The target is a DUF960 domain-containing protein from Clostridium: MVSRQVNEIVPVEIQILMWNMIDELKLKIELDYLQIFRLKKKEDKVIIEHEQEVPPYKEQYELHEDNISIEHDIKIYVIDSIDYSTMILSSEY

The starting binder is a nanobody, numbered sequentially along its chain: QLQLVESGGGLVQAGGSMRLSCAASRNIDIYWMGWHRQAPGKQRELVAKINEYLTSYADSVKGRFTISRDNTKNTVYLQMNSLKVEDTAVYYCAAKLYGRPDDYWGQGTQVTVSS

Structure prediction before any mutation:
């Protein structure tokens, strides 16, 4: 599930990438119930930082598609519940 | 399966630039392609990786190295600028498709940075 606020400000292409990053991490280590994403606007590029606390994981990615941008920095939580995961802004938590 | 052949290594003075190439025997669209390096007596470390949308760099090379790819040539590049003696290593090209058990590796190319 994706919140209305995430859908309004986060390009769908970036939303799909964030879900894919979680799926890829699941193949490497045990997922924490909370996945943290920081979307940062630096110069002309979008930086996507993906983090979880336990076990520790943090990776930073640059998006090399120039036609996909964000207006400002955005902090996003993906929260696991038993039946599904929910993507929300950190301000909505 | 997938074969990777590195080229472009050699001797370069500190502060110089060098471009490595990795030619793949098949289409690379679905892979995370990457460059790793191993200095003498050290463990192999990731330098940079790229997929269709994303790049990621080790902290030690950010701002100096750029990974890129040309899918029409099934080739991945590592542009290395502002080289330091510490960048001396064998550089390996790798390909990974998550959910598959095997990574693919090239034979490696030596990069030697002299002061």
């Amino acid at each position: 599930m994706v919140s209305r606020q995430v859908n309004e400000i986060v390009p769908v292409e970036i939303q799909i990438l964030m879900w894919n990053m979680i799926d890829e991490l699941k193949l490497k280590i045990e997922l924490d119930y909370l996945q943290i994403f920081r979307l940062k606007k630096k110069e002309d590029k979008v930086i996507i930082e993906h983090e979880q606390e336990v076990p520790p994981y943090k990776e930073q990615y640059e998006l090399h598609e120039d036609n996909i941008s964000i207006e400002h920095d955005i902090k996003i939580y993906v929260i696991d519940s038993i039946d599904y995961s929910t993507m929300i802004l950190s301000s909505e938590y | 399966q997938l074969q990777l052949v590195e080229s472009g290594g050699g001797l370069v003075q500190a502060g110089g630039s060098m471009r490595l190439s990795c030619a793949a025997s098949r289409n690379i669209d679905i892979y995370w392609m990457g460059w790793h390096r191993q200095a003498p007596g050290k463990q192999r470390e990731l330098v940079a990786k790229i997929n269709e949308y994303l790049t990621s760099y080790a902290d030690s090379v950010k701002g100096r190295f750029t990974i890129s790819r040309d899918n029409t040539k099934n080739t991945v590049y590592l542009q290395m600028n502002s080289l330091k003696v510490e960048d001396t290593a064998v550089y390996y090209c790798a390909a990974k498709l998550y959910g598959r058990p095997d990574d693919y590796w090239g034979q490696g190319t030596q990069v030697t940075v002299s002061s």

All structures and binding outcomes here are computed predictions, and none has been measured.

## Trial 1: Lys49

The binder's Lys49, in CDR2, forms a salt bridge with target Glu59 but lies near the like charge of target Lys28. What does Lys49→Asn do?

Predicted affinity decreases, so the starting design remains the template, the best design so far. The variant cannot be placed reliably on the target, leaving the cause unclear.

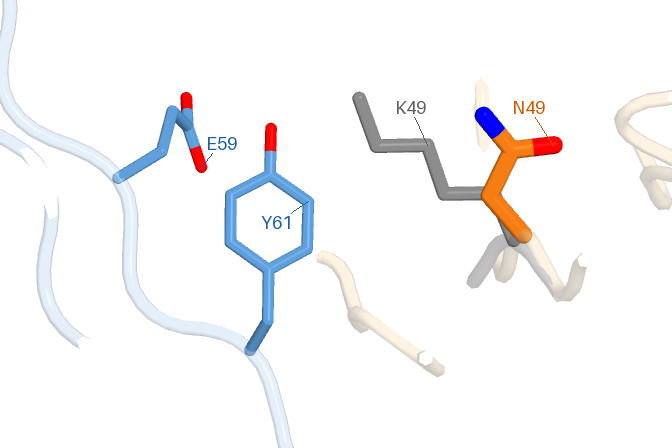
Lys49→Asn, with the old side chain gray, the new one orange, and target Glu59 and Tyr61 blue. Each close-up shows one of several predicted models, with close polar atoms joined by dashes; the description keeps to bonds found in a majority of the models.

## Trial 2: Trp32

In CDR1, Trp32 hydrogen-bonds to target Glu24 and rests against target Tyr61. How does Trp32→Arg fare?

It comes out behind in the prediction and is dropped. No dependable pose emerges. Arginine could in principle pair with Glu24, but an aromatic ring may suit Tyr61 better.

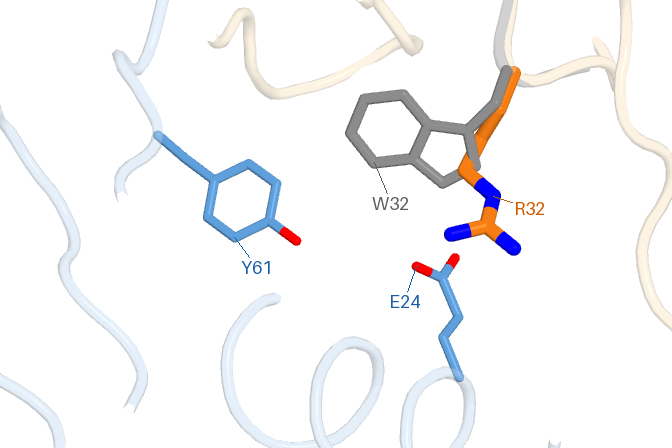
Trp32→Arg, overlaid on the earlier pose, with target Glu24 and Tyr61.

## Trial 3: Ile50 and Ser56

In CDR2, Ile50 touches target His64, while Ser56 meets target Tyr61 and hydrogen-bonds to the Gln60 backbone. What follows from Ile50→Val with Ser56→Phe?

The modelled interaction gets weaker, and the template stays. The pose is uncertain, and either the shorter valine or the bulky phenylalanine could be responsible.

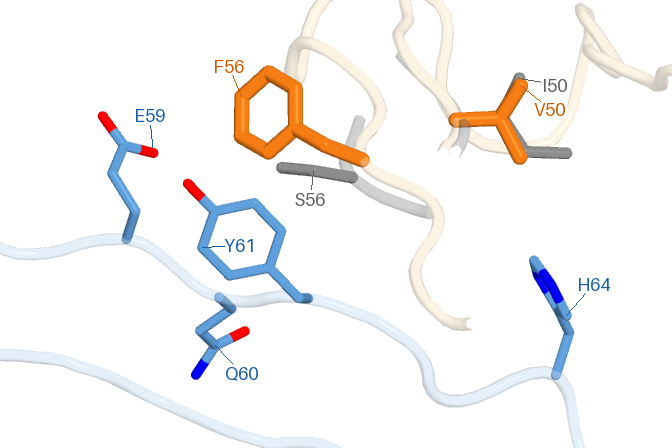
Ile50→Val and Ser56→Phe, with target Glu59, Gln60, Tyr61 and His64.

## Trial 4: Thr55

Thr55 in CDR2 pairs backbone to backbone with target Glu62. What about Thr55→Arg?

The edit is predicted to be helpful and joins the template. Arginine keeps the backbone bond, lies against target Glu62 and His64, and forms a salt bridge with Glu62. It also nears positive target Lys45, and binder Tyr53 and Leu54 each lose a hydrogen bond to His64, so the source of the gain is uncertain.

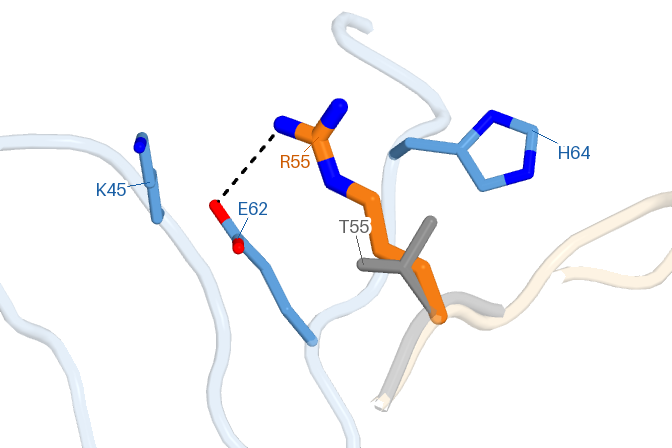
Thr55→Arg, with target Lys45, Glu62 and His64.

## Trial 5: Gly99

Gly99 in CDR3 only grazes target Leu27. Does Gly99→Tyr change anything?

Predicted affinity is about the same, so glycine stays. Tyrosine also just brushes Leu27, apparently finding little use for its ring.

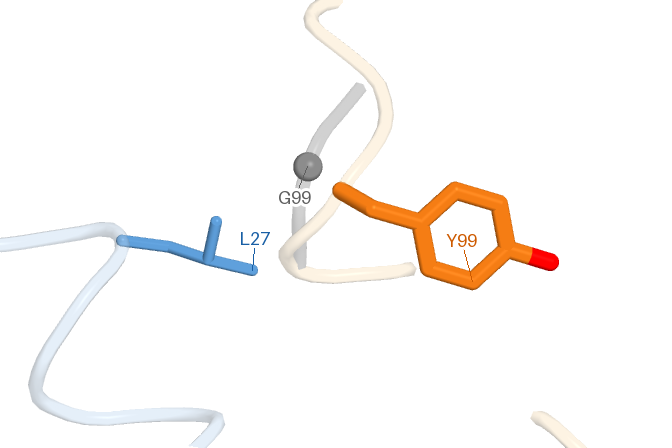
Gly99→Tyr, with target Leu27.

## Trial 6: Tyr53

Tyr53 in CDR2 leans on target Leu17 and shares a backbone hydrogen bond with target His64. What does Tyr53→Phe do?

It is predicted to be harmless, but is not adopted. Phenylalanine keeps both contacts and adds target Glu65, suggesting that the hydroxyl is dispensable.

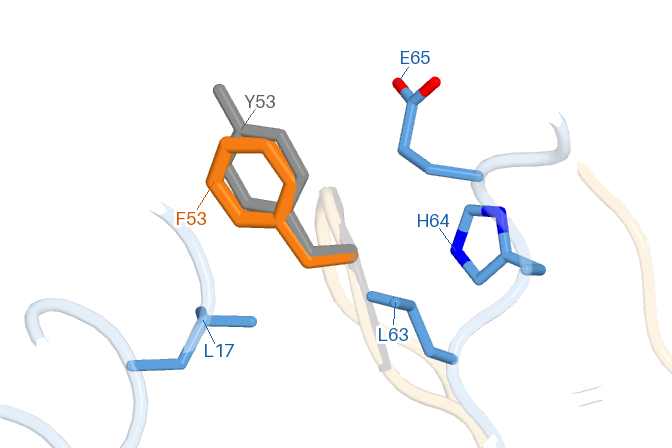
Tyr53→Phe, with target Leu17, His64 and Glu65.

## Trial 7: Ile50 and Tyr53

Binder Ile50 and Tyr53 both meet target His64, and Tyr53 also touches target Leu17. How do Ile50→Tyr and Tyr53→Gln fare together?

The predicted effect is strongly negative, and both are discarded. With no reliable pose, crowding at position 50 and loss of the ring at 53 are both plausible causes.

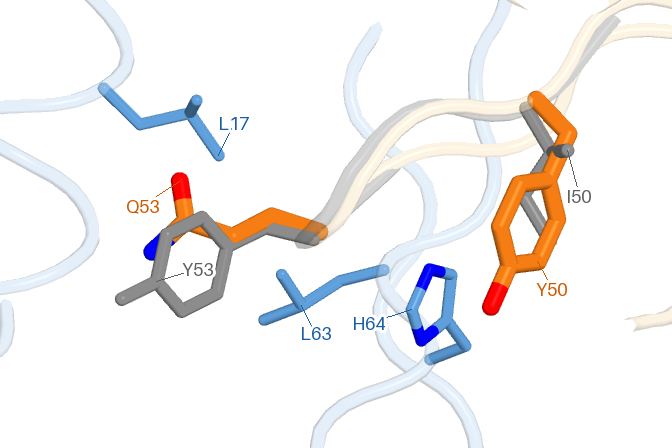
Ile50→Tyr and Tyr53→Gln, with target Leu17, Leu63 and His64.

## Trial 8: Arg55

Binder Arg55 forms a salt bridge with target Glu62 and touches target His64. What happens with Arg55→Ser?

The two come out about level in the prediction, and arginine stays. Serine keeps only the backbone bond to Glu62. Binder Tyr57 now touches Glu62, and a hydrogen bond to His64 shifts from binder Asn51 to Tyr53. The salt bridge therefore seems optional.

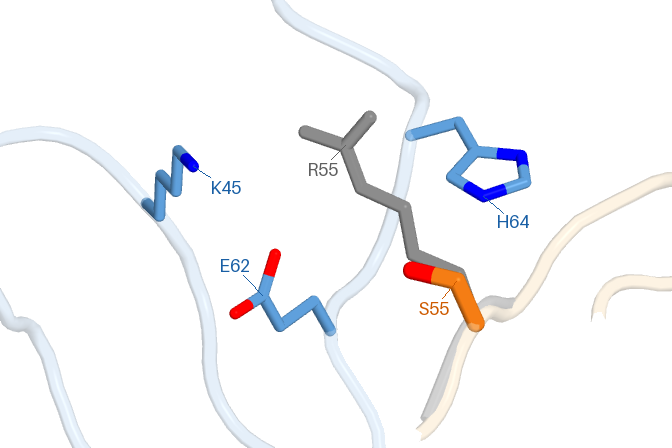
Arg55→Ser, with target Lys45, Glu62 and His64.

## Trial 9: Ile50

Binder Ile50 sits against target His64. What does Ile50→Phe do by itself?

Predicted affinity decreases sharply, and the template is unchanged. No trustworthy pose results. Every variant replacing Ile50 has lost ground, most severely with rings, which suggests a space fitted to isoleucine.

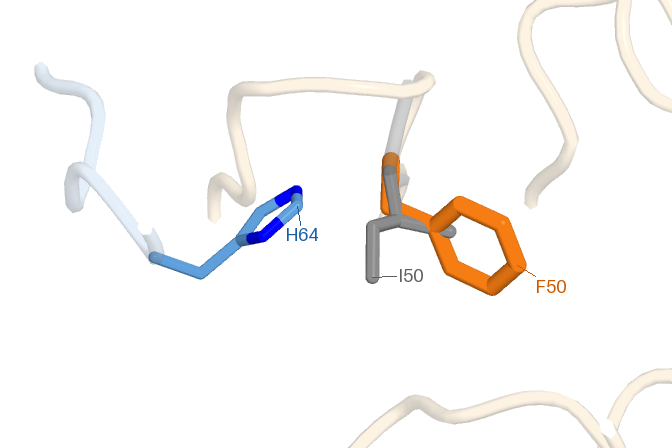
Ile50→Phe, with target His64.

## Trial 10: Leu54

Leu54 in CDR2 nestles among target Met21, Tyr61 and Leu63. How does Leu54→Thr turn out?

The modelled interaction gets much weaker, so leucine stays. The variant's placement is uncertain, but a short, polar threonine probably cannot fill this hydrophobic patch.

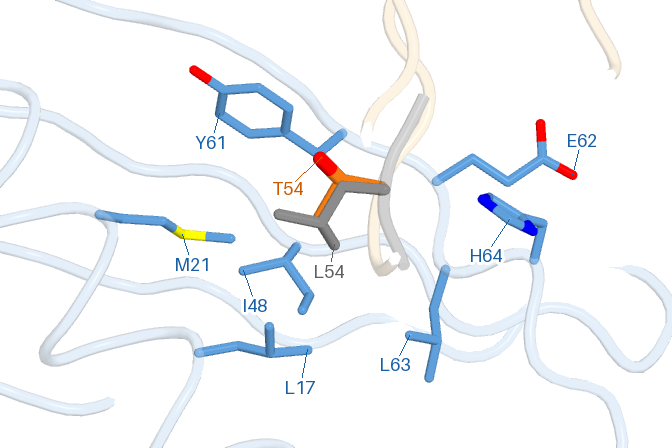
Leu54→Thr, overlaid on the earlier pose, with target Met21, Tyr61, Leu63 and their neighbours.

## Trial 11: Asp103

Asp103 in CDR3 has no lasting contact with the target. What comes of Asp103→Tyr?

Predicted affinity increases, and this becomes the template. Tyrosine makes no lasting contact either, but target Glu24 gains a salt bridge with binder Lys96 and a backbone hydrogen bond from Gly99, while losing its bond to Trp32. Removing a negative charge may free Lys96 or reshape the loop.

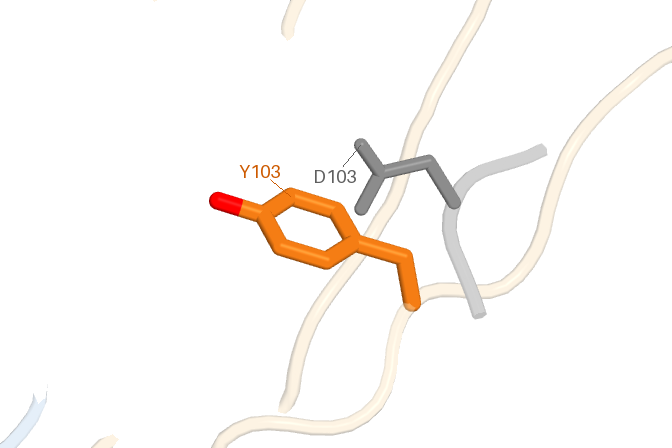
Asp103→Tyr, with no target residue close enough to draw.

## Trial 12: Tyr53 and Gly99

Binder Tyr53 now touches target Leu17, Glu65 and Ile68, and binder Gly99 bonds to target Glu24. What do Tyr53→Phe and Gly99→Tyr do together?

The pair is predicted to be harmful and is dropped. Phe53 loses Ile68, while Tyr99 keeps the Glu24 bond, hydrogen-bonds to target Asn20 and touches target Asp23. This trial alone cannot assign the loss to either edit.

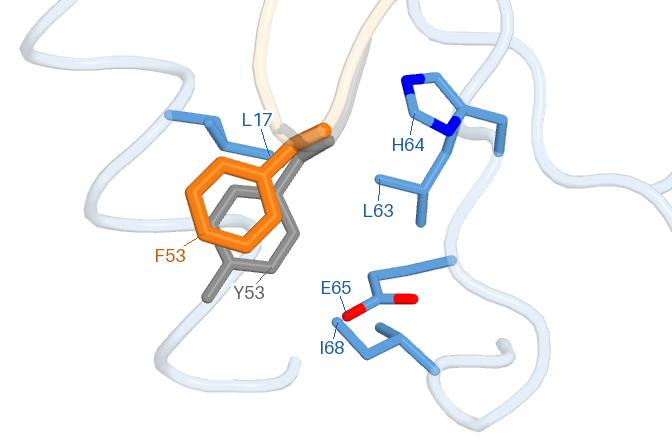
Tyr53→Phe, with target Leu17, Glu65 and Ile68.

## Trial 13: Gly99

With the backbone of binder Gly99 bonded to target Glu24, what does Gly99→Tyr do alone?

It comes out behind in the prediction, so glycine remains. Tyrosine touches target Asn20, Asp23 and Glu24 and hydrogen-bonds to Asn20, but loses the backbone bond. The same edit was neutral earlier, so bulk may be unwelcome only once this loop engages the target's helix.

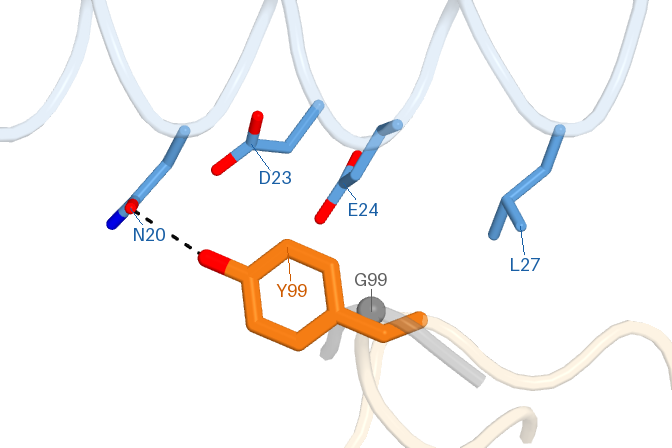
Gly99→Tyr, with target Asn20, Asp23, Glu24 and Leu27.

## Trial 14: Tyr53

And Tyr53→Phe alone, where the binder's tyrosine touches target Leu17, Glu65 and Ile68?

The predicted effect is neutral, and the template stands. Phenylalanine keeps just Leu17 and the backbone bond to target His64, which seem sufficient. This points to Gly99→Tyr as the cost in trial 12.

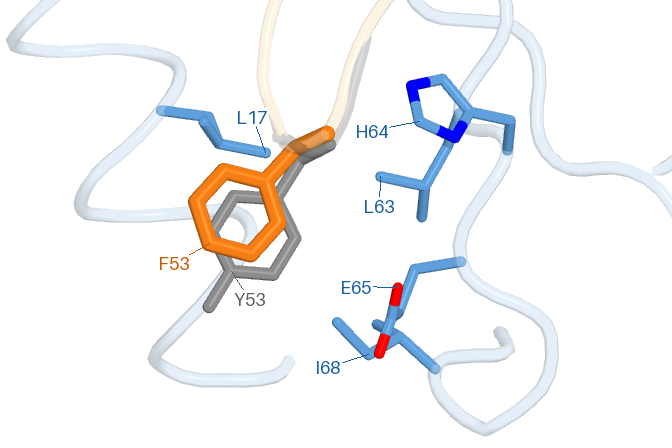
Tyr53→Phe, with target Leu17, His64, Glu65 and Ile68.

## Trial 15: Trp32 and Leu97

Binder Trp32 rests on target Tyr61, while Leu97 in CDR3 has no regular partner on the target. What about Trp32→Tyr with Leu97→Tyr?

Predicted affinity holds about steady, and neither is kept. Tyr32 only skims Tyr61, and Tyr97 finds no partner. Binder Tyr31 now meets target Glu24, perhaps compensating.

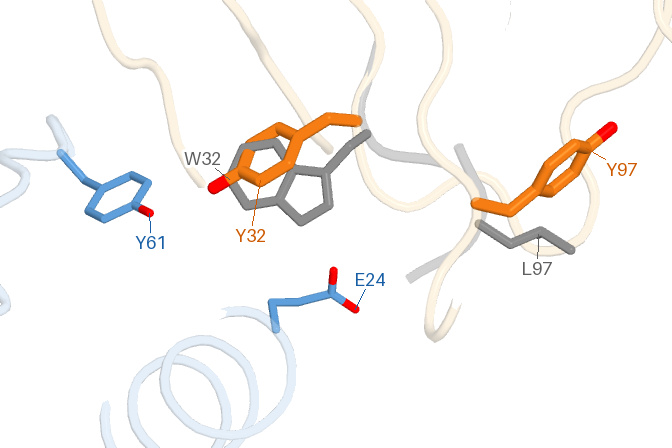
Trp32→Tyr and Leu97→Tyr, with target Glu24 and Tyr61.

## Trial 16: Asn51 and Tyr53

In CDR2, Asn51 makes a backbone hydrogen bond to target His64, and Tyr53 covers target Leu17, Glu65 and Ile68. How do Asn51→Met and Tyr53→Ser fare?

The modelled interaction gets weaker, and both are set aside. Met51 disengages, while Ser53 keeps its backbone pairing and hydrogen-bonds to Glu65 but lacks the ring's packing. Binder Ile50 and Glu52 also lose His64, suggesting that the pair loosens the loop's fit.

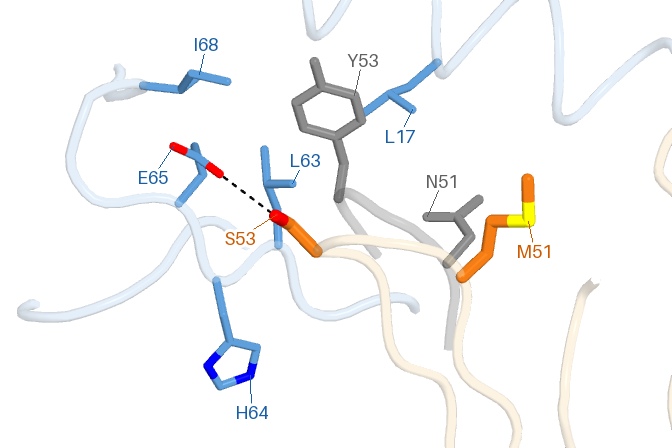
Asn51→Met and Tyr53→Ser, with target Leu17, His64, Glu65 and Ile68.

## Trial 17: Arg55 and Tyr57

In CDR2, Arg55 forms a salt bridge with target Glu62, which Tyr57 scarcely reaches. What follows from Arg55→Lys with Tyr57→Phe?

Together they are predicted to be harmless, and the template stays. Lysine keeps the backbone bond and packing without the salt bridge, and Phe57 makes no stable contact. Again, backbone pairing seems to matter more than charge pairing.

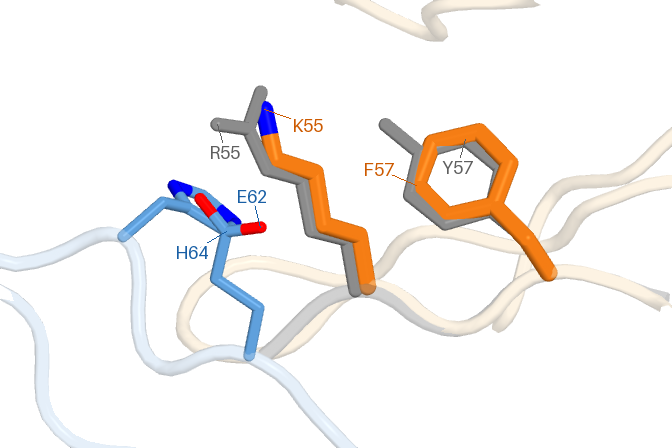
Arg55→Lys and Tyr57→Phe, with target Glu62 and His64.

## Trial 18: Ser56 and Tyr98

Binder Ser56 hydrogen-bonds to target Glu59 and the Gln60 backbone and touches Tyr61. Tyr98 in CDR3 lies against target Asn20 and Glu24, bonding to the Asn20 backbone. What do Ser56→Asn and Tyr98→Gln do?

They come out ahead in the prediction and enter the template. Asn56 keeps serine's contacts, Gln98 trades packing against Asn20 for a hydrogen bond to Glu24, and binder Lys49 loses its salt bridge with Glu59. The new bond may explain the gain, but neither edit is tested alone.

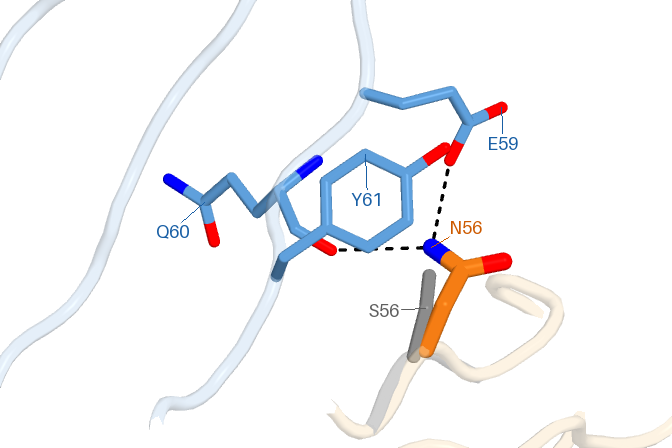
Ser56→Asn, with target Glu59, Gln60 and Tyr61.

## The resulting design

The best design carries Thr55→Arg, Ser56→Asn, Tyr98→Gln and Asp103→Tyr. It comes out far ahead of the start in the prediction, with moderate confidence in its modelled interface.

Its sequence is: QLQLVESGGGLVQAGGSMRLSCAASRNIDIYWMGWHRQAPGKQRELVAKINEYLRNYADSVKGRFTISRDNTKNTVYLQMNSLKVEDTAVYYCAAKLQGRPDYYWGQGTQVTVSS

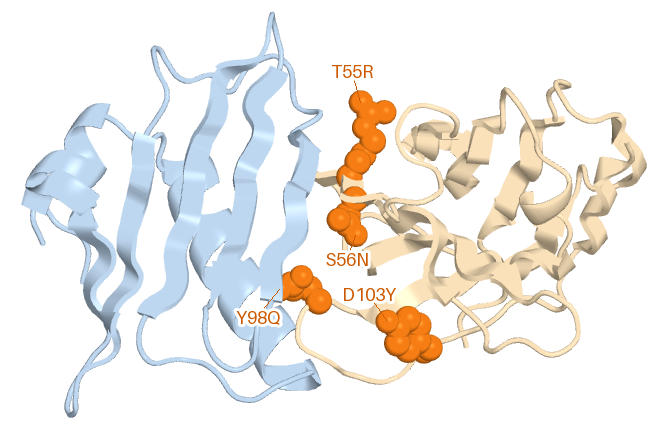
The final complex, with the target pale blue, the binder pale orange and the changed side chains as orange spheres.

## What does this target want from a binder?

The predictions favor a CDR2 running along target Glu59 to His64, held by backbone pairing at binder positions 53 and 55. They favor isoleucine at 50, an aromatic ring at 53 against target Leu17, leucine at 54 in the hydrophobic patch, and a small polar residue at 56. At 55, arginine does better than threonine, but serine does about as well.

Elsewhere they favor an aromatic residue at binder position 32 near target Tyr61, and polar partners for target Glu24: binder Lys96, Gln98 and the Gly99 backbone, apparently helped indirectly by Tyr103. In the binder, they disfavor rings at 50, threonine at 54, asparagine at 49, arginine at 32, and tyrosine at 99 once that position engages the helix.